Our target is a LAGLIDADG domain-containing homing endonuclease from an unclassified Caudoviricetes virus, and the sequence here may be just one domain of the protein.

The target sequence: MERVIKTVSFFLKCQGAKDFSINQRNNILYVSCSDKKDAIRELYDFIRFDYNPYHKNVLIPTLKNDFLLSIEVKQ

The site we will look at is mostly helical, with aromatic side chains set among acidic and other polar ones. Our binder is an antibody Fv, with its heavy and light chains each numbered sequentially.

The starting design: VH: EVQLQQSGPELVKPGASVKISCKASGYTFTLSKINWVKQSPEKSLEWIGEMLPMIDGVTYNQNFKAKATLTVDQSSSTAYMQLKSLTSEDSAVYYCARINIGYSPERRYSMDVWGTGTTVTVSS VL: DIQMTQSPASLSASVGATVTITCRTSENIDGYLAWYQQRQGKSPQLLVYAASNLEDGVPSRFSGSGSGTQYSLKINSLQSEDVARYYCQHASSTTVTFGGGTQLEIK

The predicted pose of the binder on its target:
């Protein structure tokens, strides 16, 4: 879980986001960001197309809206 | 200006190793995947593998798993490819090329910027 | 593995002509196909991405089309500067495949 939080935080910072939140509930991360346009959509695509192929699809992202993403971390 | 600057030409003997560098500038290095491509003297292109600097992730073409090692130095925005146990069949021009991450689906599978190329010549 | 068959292998045409290069794939690639131009002694340059989208700065005389297993690059009003080798390319999250290339010359 900690590694995923660090990766998500780093991705958002690289996109130029300055005000975002990552809230963990059990094995699910809730990621919100409204200060950088498209940051959540781009994170969703990064996980599906760039992260998961390298880690055997252990992350299940669900796009809730333009500003909120949930990420279920499977083990 | 987005650029991928590669190290200069290499003339080497069979059995040796070489390490090719690919220095990125003009964009955020960790927002890309760096691909490596071999161009034979016959001008065919072969994909060697892909490095994702953000997670230090690597995917190889199976034909190159025993030949190539891809690494990255994020602090210098530089990707590296080491080729080992060189033979005359490894004589080629080697390119690095960028694929953007987190971009629209239309662009995520195309190499929009290519490196300057590194010619490797393995003497017979 | 996706096999990509690019044709013709070489092509000669006059300035002002319209030429077409084709790329056929062994299975449906859903339009995830790119076209590259490589002038002699230079690195490849992206012309078209996702089958039909023209890269910024590429002259409008270039166009891409196709779907499924068949794709084409068309050059209208051929110019002498278009002498180059052209490649099609498909990529997925795990593999990248190139066509065999087409050498274009001016006659």
């Amino acid at each position: 879980m900690e590694r995923v939080i660090k990766t998500v935080s780093f991705f958002l910072k690289c996109q130029g986001a300055k005000d975002f939140s990552i809230n963990q509930r059990n094995n699910i991360l809730y990621v919100s960001c409204s200060d950088k346009k498209d940051a959540i959509r781009e994170l969703y695509d990064f996980i599906r197309f760039d992260y998961n192929p390298y880690h055997k699809n252990v992350l299940i992202p669900t796009l809730k809206n333009d500003f909120l993403l949930s990420i279920e971390v499977k083990q | 200006e987005v650029q991928l600057q590669q190290s200069g030409p290499e003339l080497v003997k069979p059995g040796a190793s070489v390490k090719i560098s690919c220095k990125a500038s003009g964009y955020t290095f960790t927002l890309s995947k760096i691909n490596w491509v071999k161009q034979s003297p016959e001008k065919s292109l072969e994909w060697i593998g892909e490095m994702l600097p953000m997670i230090d992730g690597v995917t190889y073409n199976q034909n190159f798993k025993a030949k190539a090692t891809l690494t990255v130095d994020q602090s210098s925005s530089t990707a590296y490819m080491q080729l080992k146990s060189l033979t005359s069949e490894d004589s080629a021009v080697y390119y690095c090329a960028r694929i953007n991450i987190g971009y629209s689906p239309e662009r995520r599978y195309s190499m929009d910027v290519w490196g300057t190329g590194t010619t490797v010549t393995v003497s017979s | 593995d996706i096999q990509m068959t690019q044709s013709p292998a070489s092509l000669s045409a006059s300035v002002g002509a319209t030429v077409t290069i084709t790329c056929r794939t062994s299975e449906n690639i859903d339009g995830y196909l790119a076209w590259y131009q490589q002038r002699q002694g230079k690195s490849p340059q992206l012309l078209v991405y996702a089958a039909s989208n023209l890269e910024d700065g590429v002259p409008s005389r270039f166009s891409g089309s196709g779907s499924g297993t068949q794709y084409s690059l068309k050059i209208n009003s051929l110019q002498s500067e278009d002498v180059a080798r052209y490649y099609c390319q498909h990529a997925s999250s795990t593999t990248v495949t190139f066509g065999g290339g087409t050498q274009l010359e001016i006659k």

Every structure and every effect on binding that I describe is a computed prediction, not a measurement. At the outset, the model cannot place the antibody on the target with any confidence. Each round makes one edit to the best design so far and is judged against it.

## Round 1: light Y32K

We begin with light Y32K, in CDR-L1, and the design is more likely to bind, by the model. With Tyr32 there was no reliable pose, so we have no earlier contacts to compare. The new lysine makes no lasting contact with the target, which leaves the gain unexplained. We carry the edit forward.

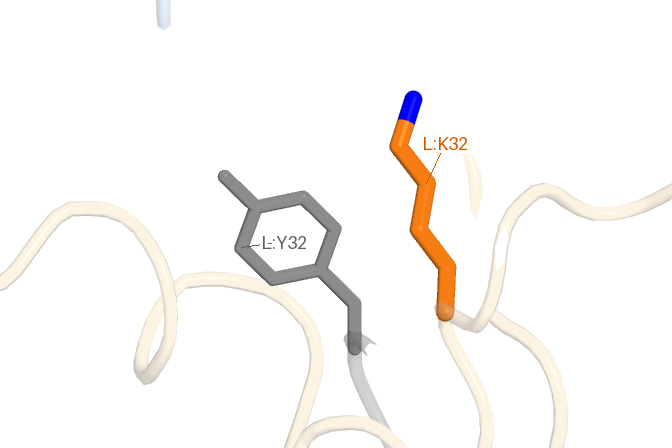
Light Y32K, with no target residue near enough to draw; in the close-ups, the old side chain is gray, the new one orange and target residues blue. Each close-up shows one of several predicted models, with close polar atoms joined by dashes; the description keeps to bonds found in a majority of the models.

## Round 2: heavy I55M

With heavy I55M, in CDR-H2, the modelled interaction gets weaker. Ile55 rests against the target's Tyr51, Tyr54 and His55, whereas the methionine variant has no dependable pose. Both side chains are hydrophobic, so perhaps these rings favor the compact, branched shape of isoleucine. We keep Ile55.

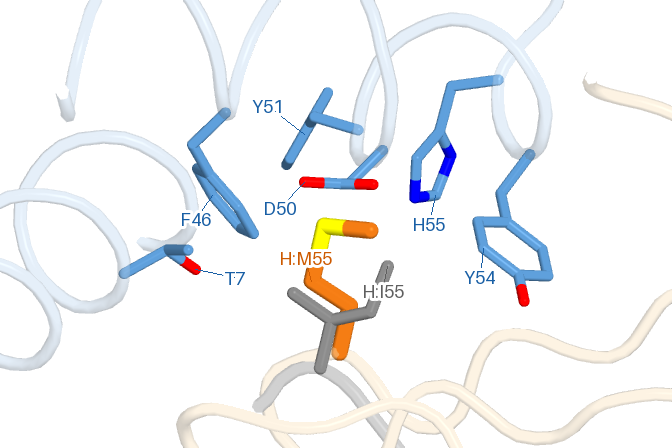
Heavy I55M beside target residues including Tyr51, Tyr54 and His55.

## Round 3: heavy R108H

Heavy R108H, in CDR-H3, is predicted to be very damaging. Arg108 lies against the target's Phe49 and Asp50 and forms a salt bridge with that aspartate. With histidine, the model loses confidence in the pose. Histidine is shorter and mostly uncharged at neutral pH, so it probably cannot replace that ion pair. The arginine stays.

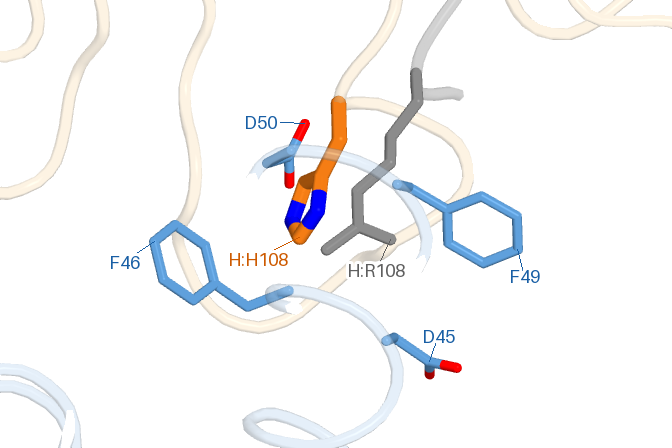
Heavy R108H with the target's Asp45, Phe46, Phe49 and Asp50.

## Round 4: heavy I99T

Heavy I99T, near the base of CDR-H3, is predicted to be tolerated, with essentially no change. Neither isoleucine nor the smaller, more polar threonine holds a contact with the target, which may be why the swap matters so little. Elsewhere, heavy Lys33 gains packing against the target's Asp50, to no evident benefit. We do not take the edit.

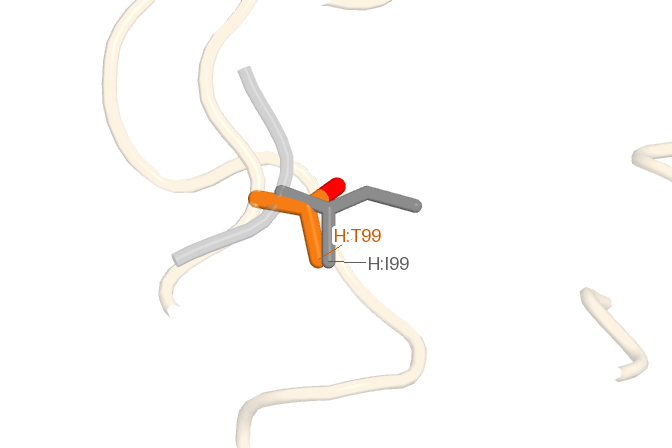
Heavy I99T, with no target residue close enough to be shown.

## Round 5: heavy L52F

Back in CDR-H2, heavy L52F makes the design much less likely to bind, by the model. Leu52 fits against the target's Asp50 and Tyr54, and with phenylalanine no convincing pose emerges. A ring might seem a natural partner for tyrosine, but it is larger and more rigid than leucine and may not fit the space. Leu52 remains.

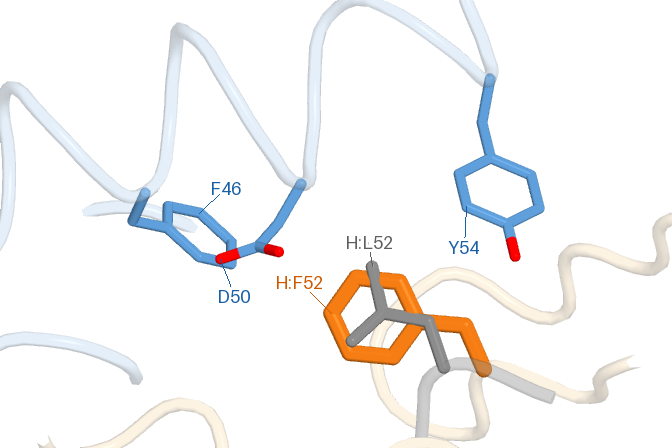
Heavy L52F next to the target's Phe46, Asp50 and Tyr54.

## Round 6: heavy G57N

The modelled interaction gets weaker with heavy G57N, also in CDR-H2. Gly57 only grazes the target's Tyr54, yet asparagine leaves the pose uncertain. Glycine takes up very little room and allows backbone angles that other residues find costly, and either property could matter here. We keep the glycine.

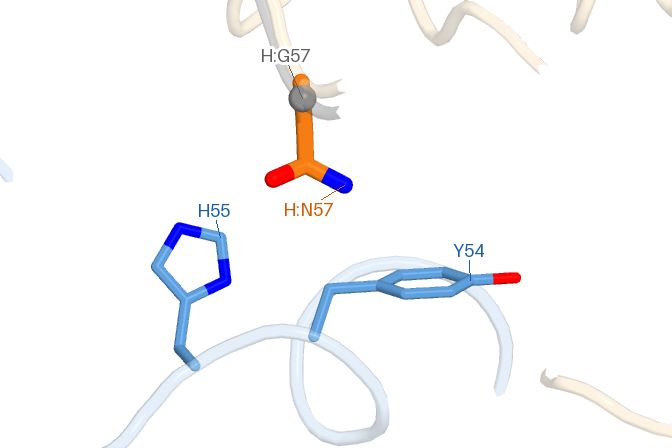
Heavy G57N near the target's Tyr54 and His55.

## Round 7: heavy R108N

Heavy R108N leaves the design far less likely to bind, by the model. Arginine's packing on the target's Phe49 and its salt bridge to Asp50 give way to a complex the model cannot settle. Asparagine can form hydrogen bonds, but it is short and neutral, so it presumably supplies neither the reach nor the charge. The edit is dropped.

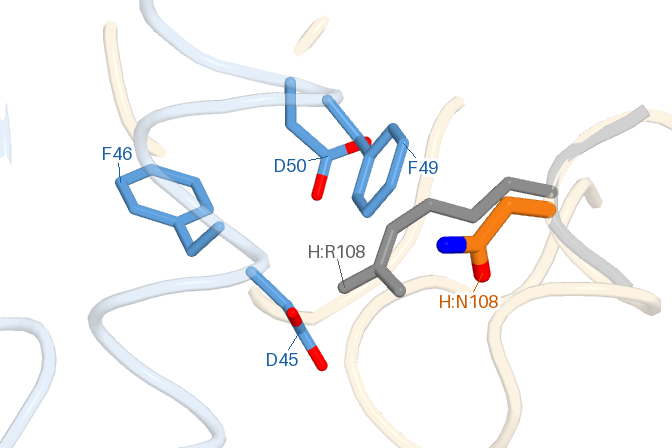
Heavy R108N, laid onto the earlier design's pose, with the target's Asp45, Phe46, Phe49 and Asp50.

## Round 8: heavy G57D

Heavy G57D is predicted to be damaging. The light touch of Gly57 on the target's Tyr54 is again replaced by an uncertain pose. Aspartate brings a negative charge, but neutral asparagine fared about as poorly, so the likelier cause is the loss of glycine itself. Gly57 stays.

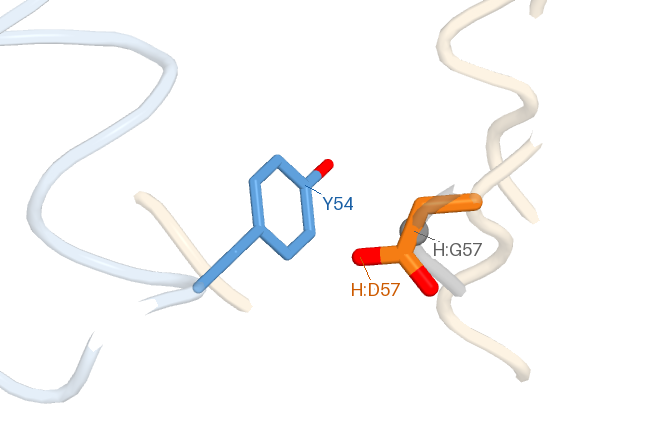
Heavy G57D and the target's Tyr54.

## Round 9: heavy M51W

When we make heavy M51W, in CDR-H2, the modelled interaction gets much weaker. Met51 just brushes the target's Tyr54, and the tryptophan variant cannot be placed reliably. So faint a contact hardly explains so large a loss. The bulky indole may instead disturb the loop that presents heavy Leu52 and Ile55. We retain methionine.

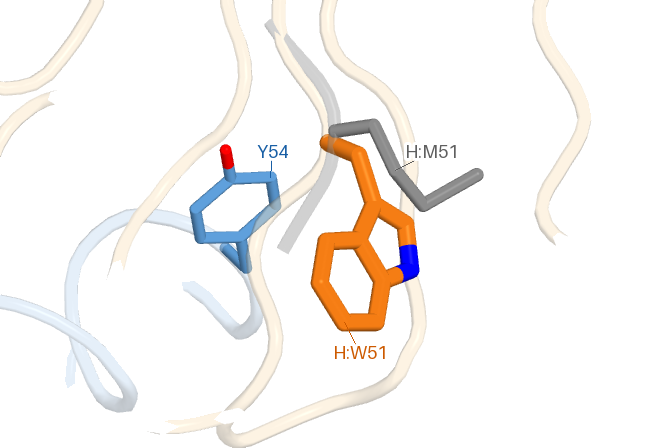
Heavy M51W, laid onto the earlier design's pose, with the target's Tyr54.

## Round 10: heavy G57L

For heavy G57L, the predicted damage is large. Glycine skims the target's Tyr54, and leucine, which in principle could pack against that ring, yields no trustworthy pose. Neutral polar, acidic and hydrophobic replacements have now all lost ground. That suggests a tight space or a backbone turn that needs glycine, so we leave it in place.

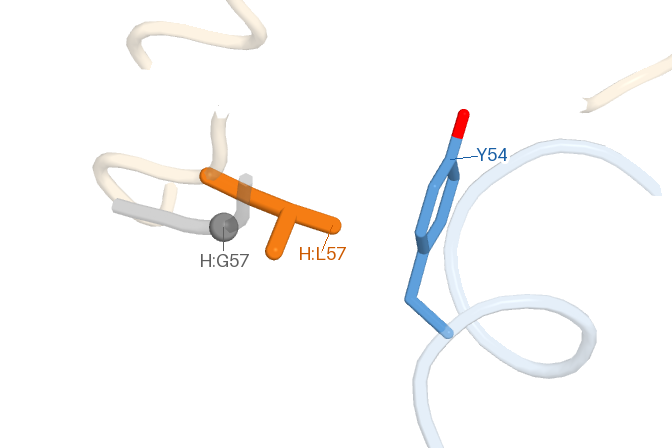
Heavy G57L alongside the target's Tyr54.

## Round 11: heavy T28M

Heavy T28M, in CDR-H1, leaves the modelled interaction about as strong as before. Thr28 hardly reaches the target's Cys14, while the longer methionine packs against it. The contact is chemically reasonable, but it may be too peripheral to count, and added contact need not mean a better design. We stay with threonine.

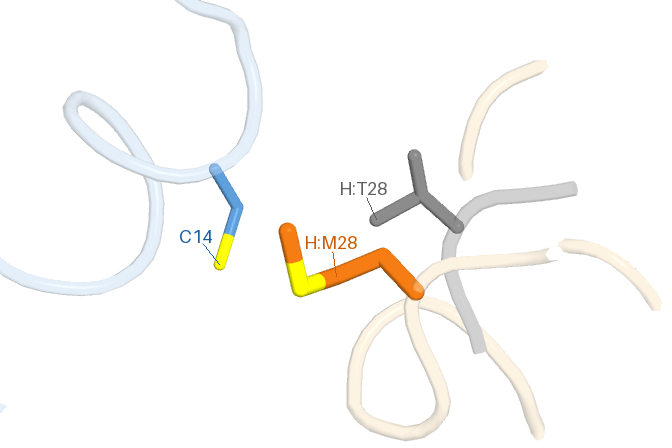
Heavy T28M with the target's Cys14.

## Round 12: heavy R108K

With heavy R108K, the design is much less likely to bind, by the model. Lysine keeps the positive charge, yet the pose in which Arg108 meets the target's Phe49 and Asp50 no longer holds up. Charge alone, then, seems insufficient. Arginine's flat guanidinium group can lie against a ring while donating several hydrogen bonds, a combination that lysine, histidine and asparagine may all fail to match. Arg108 is kept.

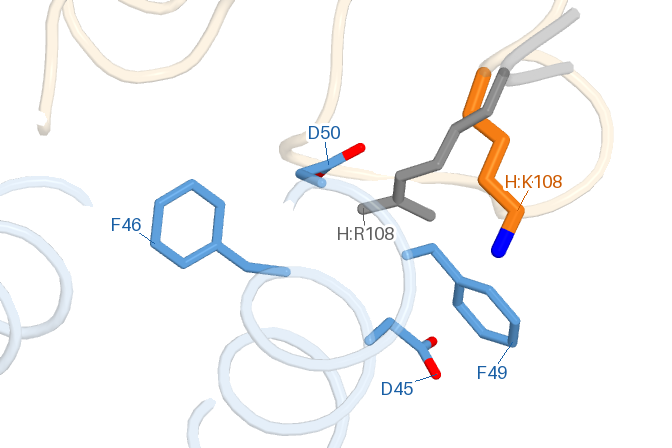
Heavy R108K among the target's Asp45, Phe46, Phe49 and Asp50.

## Round 13: heavy S104G

With heavy S104G, in CDR-H3, the modelled interaction gets much stronger. Ser104 has no persistent contact with the target, and glycine makes only a glancing one with Asp45. That is too little to explain the gain. Possibly the more permissive backbone lets the loop settle better against the helix. This becomes the best design so far.

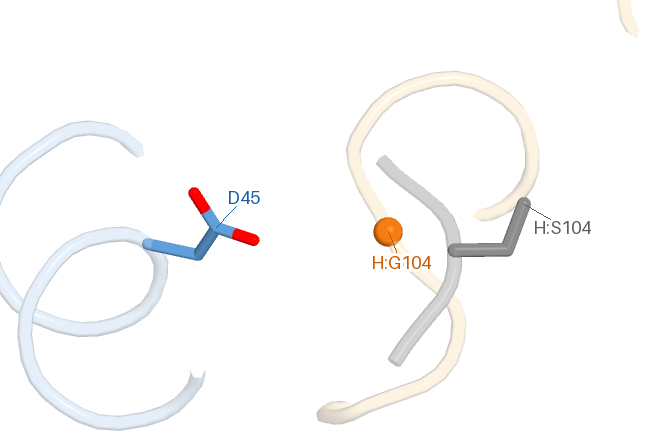
Heavy S104G near the target's Asp45.

## Round 14: heavy I101L

Heavy I101L, in the same loop, makes the design less likely to bind, by the model. Ile101 packs against both Phe46 and Asp50 of the target, but leucine keeps only Phe46. The two side chains are isomers, so the loss probably comes from where the branch sits, with isoleucine fitting this surface more closely. We keep Ile101.

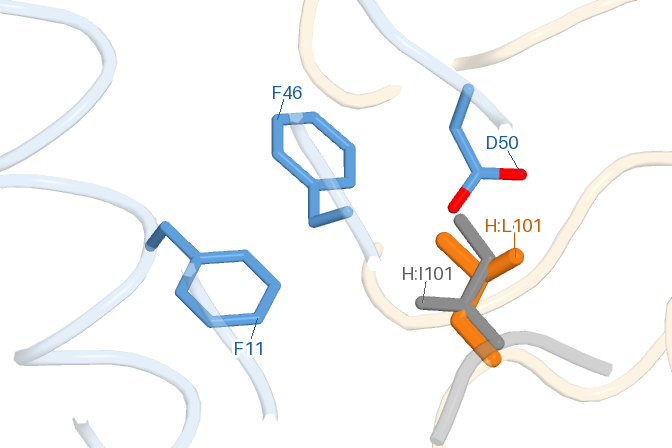
Heavy I101L with the target's Phe11, Phe46 and Asp50.

## Round 15: heavy I55W

Heavy I55W, in CDR-H2, is predicted to be severely damaging. In the best design so far, Ile55 nestles against the target's Tyr51 and Tyr54, and with tryptophan the placement becomes doubtful. Together with the methionine result, this suggests that the spot suits a compact hydrophobic side chain, with longer or bulkier ones fitting poorly. Isoleucine stays.

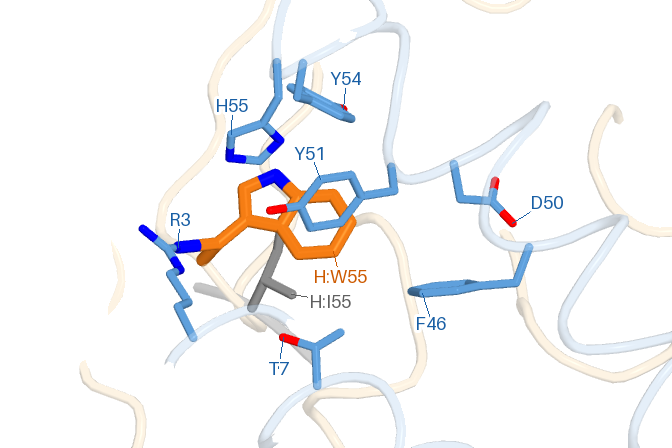
Heavy I55W amid target residues including Tyr51, Tyr54 and His55.

## Round 16: heavy G102R

Heavy G102R, in CDR-H3, is predicted to be advantageous. Gly102 makes only faint contact with the target's Glu42, whereas arginine reaches out to form a hydrogen bond with the target's Gln15. Next door, heavy Tyr103 gains a backbone hydrogen bond to Glu42. These two polar links plausibly steady the loop on the site, and we carry the edit forward.

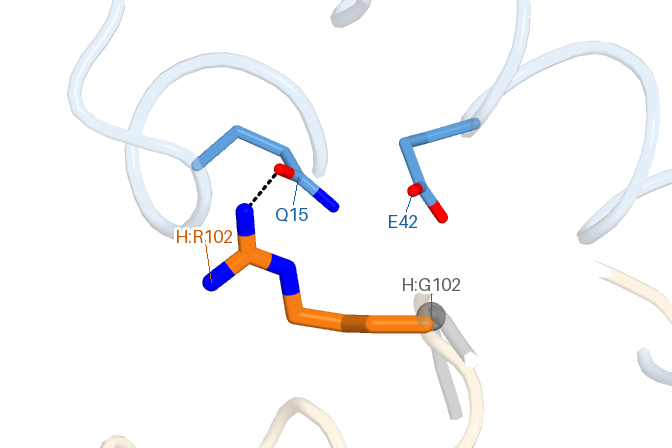
Heavy G102R with the target's Gln15 and Glu42.

## Round 17: heavy L31I

After heavy L31I, in CDR-H1, the modelled interaction is far weaker. Leu31 packs against the target's Phe11, Cys14 and Gln15, and isoleucine retains only Cys14. Heavy Tyr103 also loses its backbone hydrogen bond to Glu42. Heavy Arg102 gains a salt bridge to Glu42 and heavy Lys33 gains packing on Asp50, but these do not make up the difference. Leucine's branch, farther from the backbone, seems to fit this patch better, so we keep it.

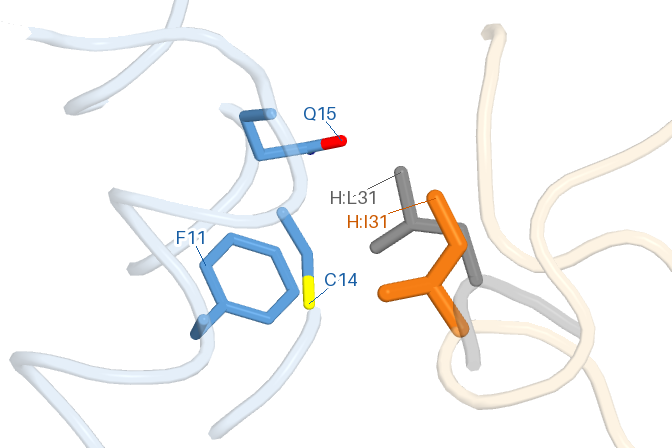
Heavy L31I beside the target's Phe11, Cys14 and Gln15.

## The resulting design

The best design overall comes from round 16 and carries light Y32K, heavy S104G and heavy G102R. By the model, it is far more likely to bind than the start, although its interface is predicted with only moderate confidence.

Its sequence: VH: EVQLQQSGPELVKPGASVKISCKASGYTFTLSKINWVKQSPEKSLEWIGEMLPMIDGVTYNQNFKAKATLTVDQSSSTAYMQLKSLTSEDSAVYYCARINIRYGPERRYSMDVWGTGTTVTVSS VL: DIQMTQSPASLSASVGATVTITCRTSENIDGKLAWYQQRQGKSPQLLVYAASNLEDGVPSRFSGSGSGTQYSLKINSLQSEDVARYYCQHASSTTVTFGGGTQLEIK

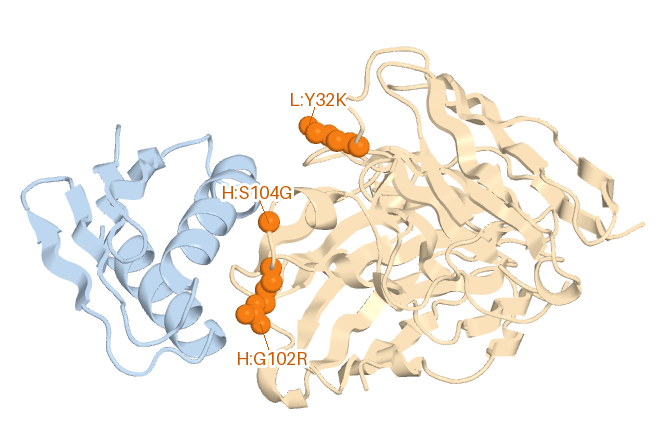
The whole final complex, with the target pale blue, the binder pale orange and the side chains that differ from the start as orange spheres.

## What this target wants

The predictions favor a closely fitted hydrophobic surface, supplied mainly by the heavy chain. That means Leu31 against the target's Phe11, Cys14 and Gln15, Leu52 against Phe46, Asp50 and Tyr54, Ile55 against Tyr51 and Tyr54, and Ile101 against Phe46 and Asp50.

Among polar contacts, they favor arginine at heavy 108, which packs on the target's Asp45 and Phe49 and pairs with Asp50. They also favor arginine at heavy 102, which bonds to Gln15 and comes with a backbone bond from heavy Tyr103 to Glu42. Glycine is preferred at heavy 57 and 104, and lysine over tyrosine at light 32, for reasons the contacts do not settle.

Other residues contribute to the modelled interface but were never varied. Heavy Thr30 and Met54 meet the target's Phe10, with Met54 also covering Phe11, Cys14 and Phe46. Heavy Lys33 forms a salt bridge with Asp50, heavy Glu50 hydrogen bonds to Tyr54, heavy Pro105 rests on Phe49, and light Ser93 rests on Pro53.

The edits tried at heavy 28 and 99 make little difference. What the predictions advise against is a large aromatic at heavy 51, 52 or 55, a side chain at heavy 57, and any assumption that a similar residue will do. Here, even lysine for arginine, or an exchange between leucine and isoleucine, weakens the modelled interaction.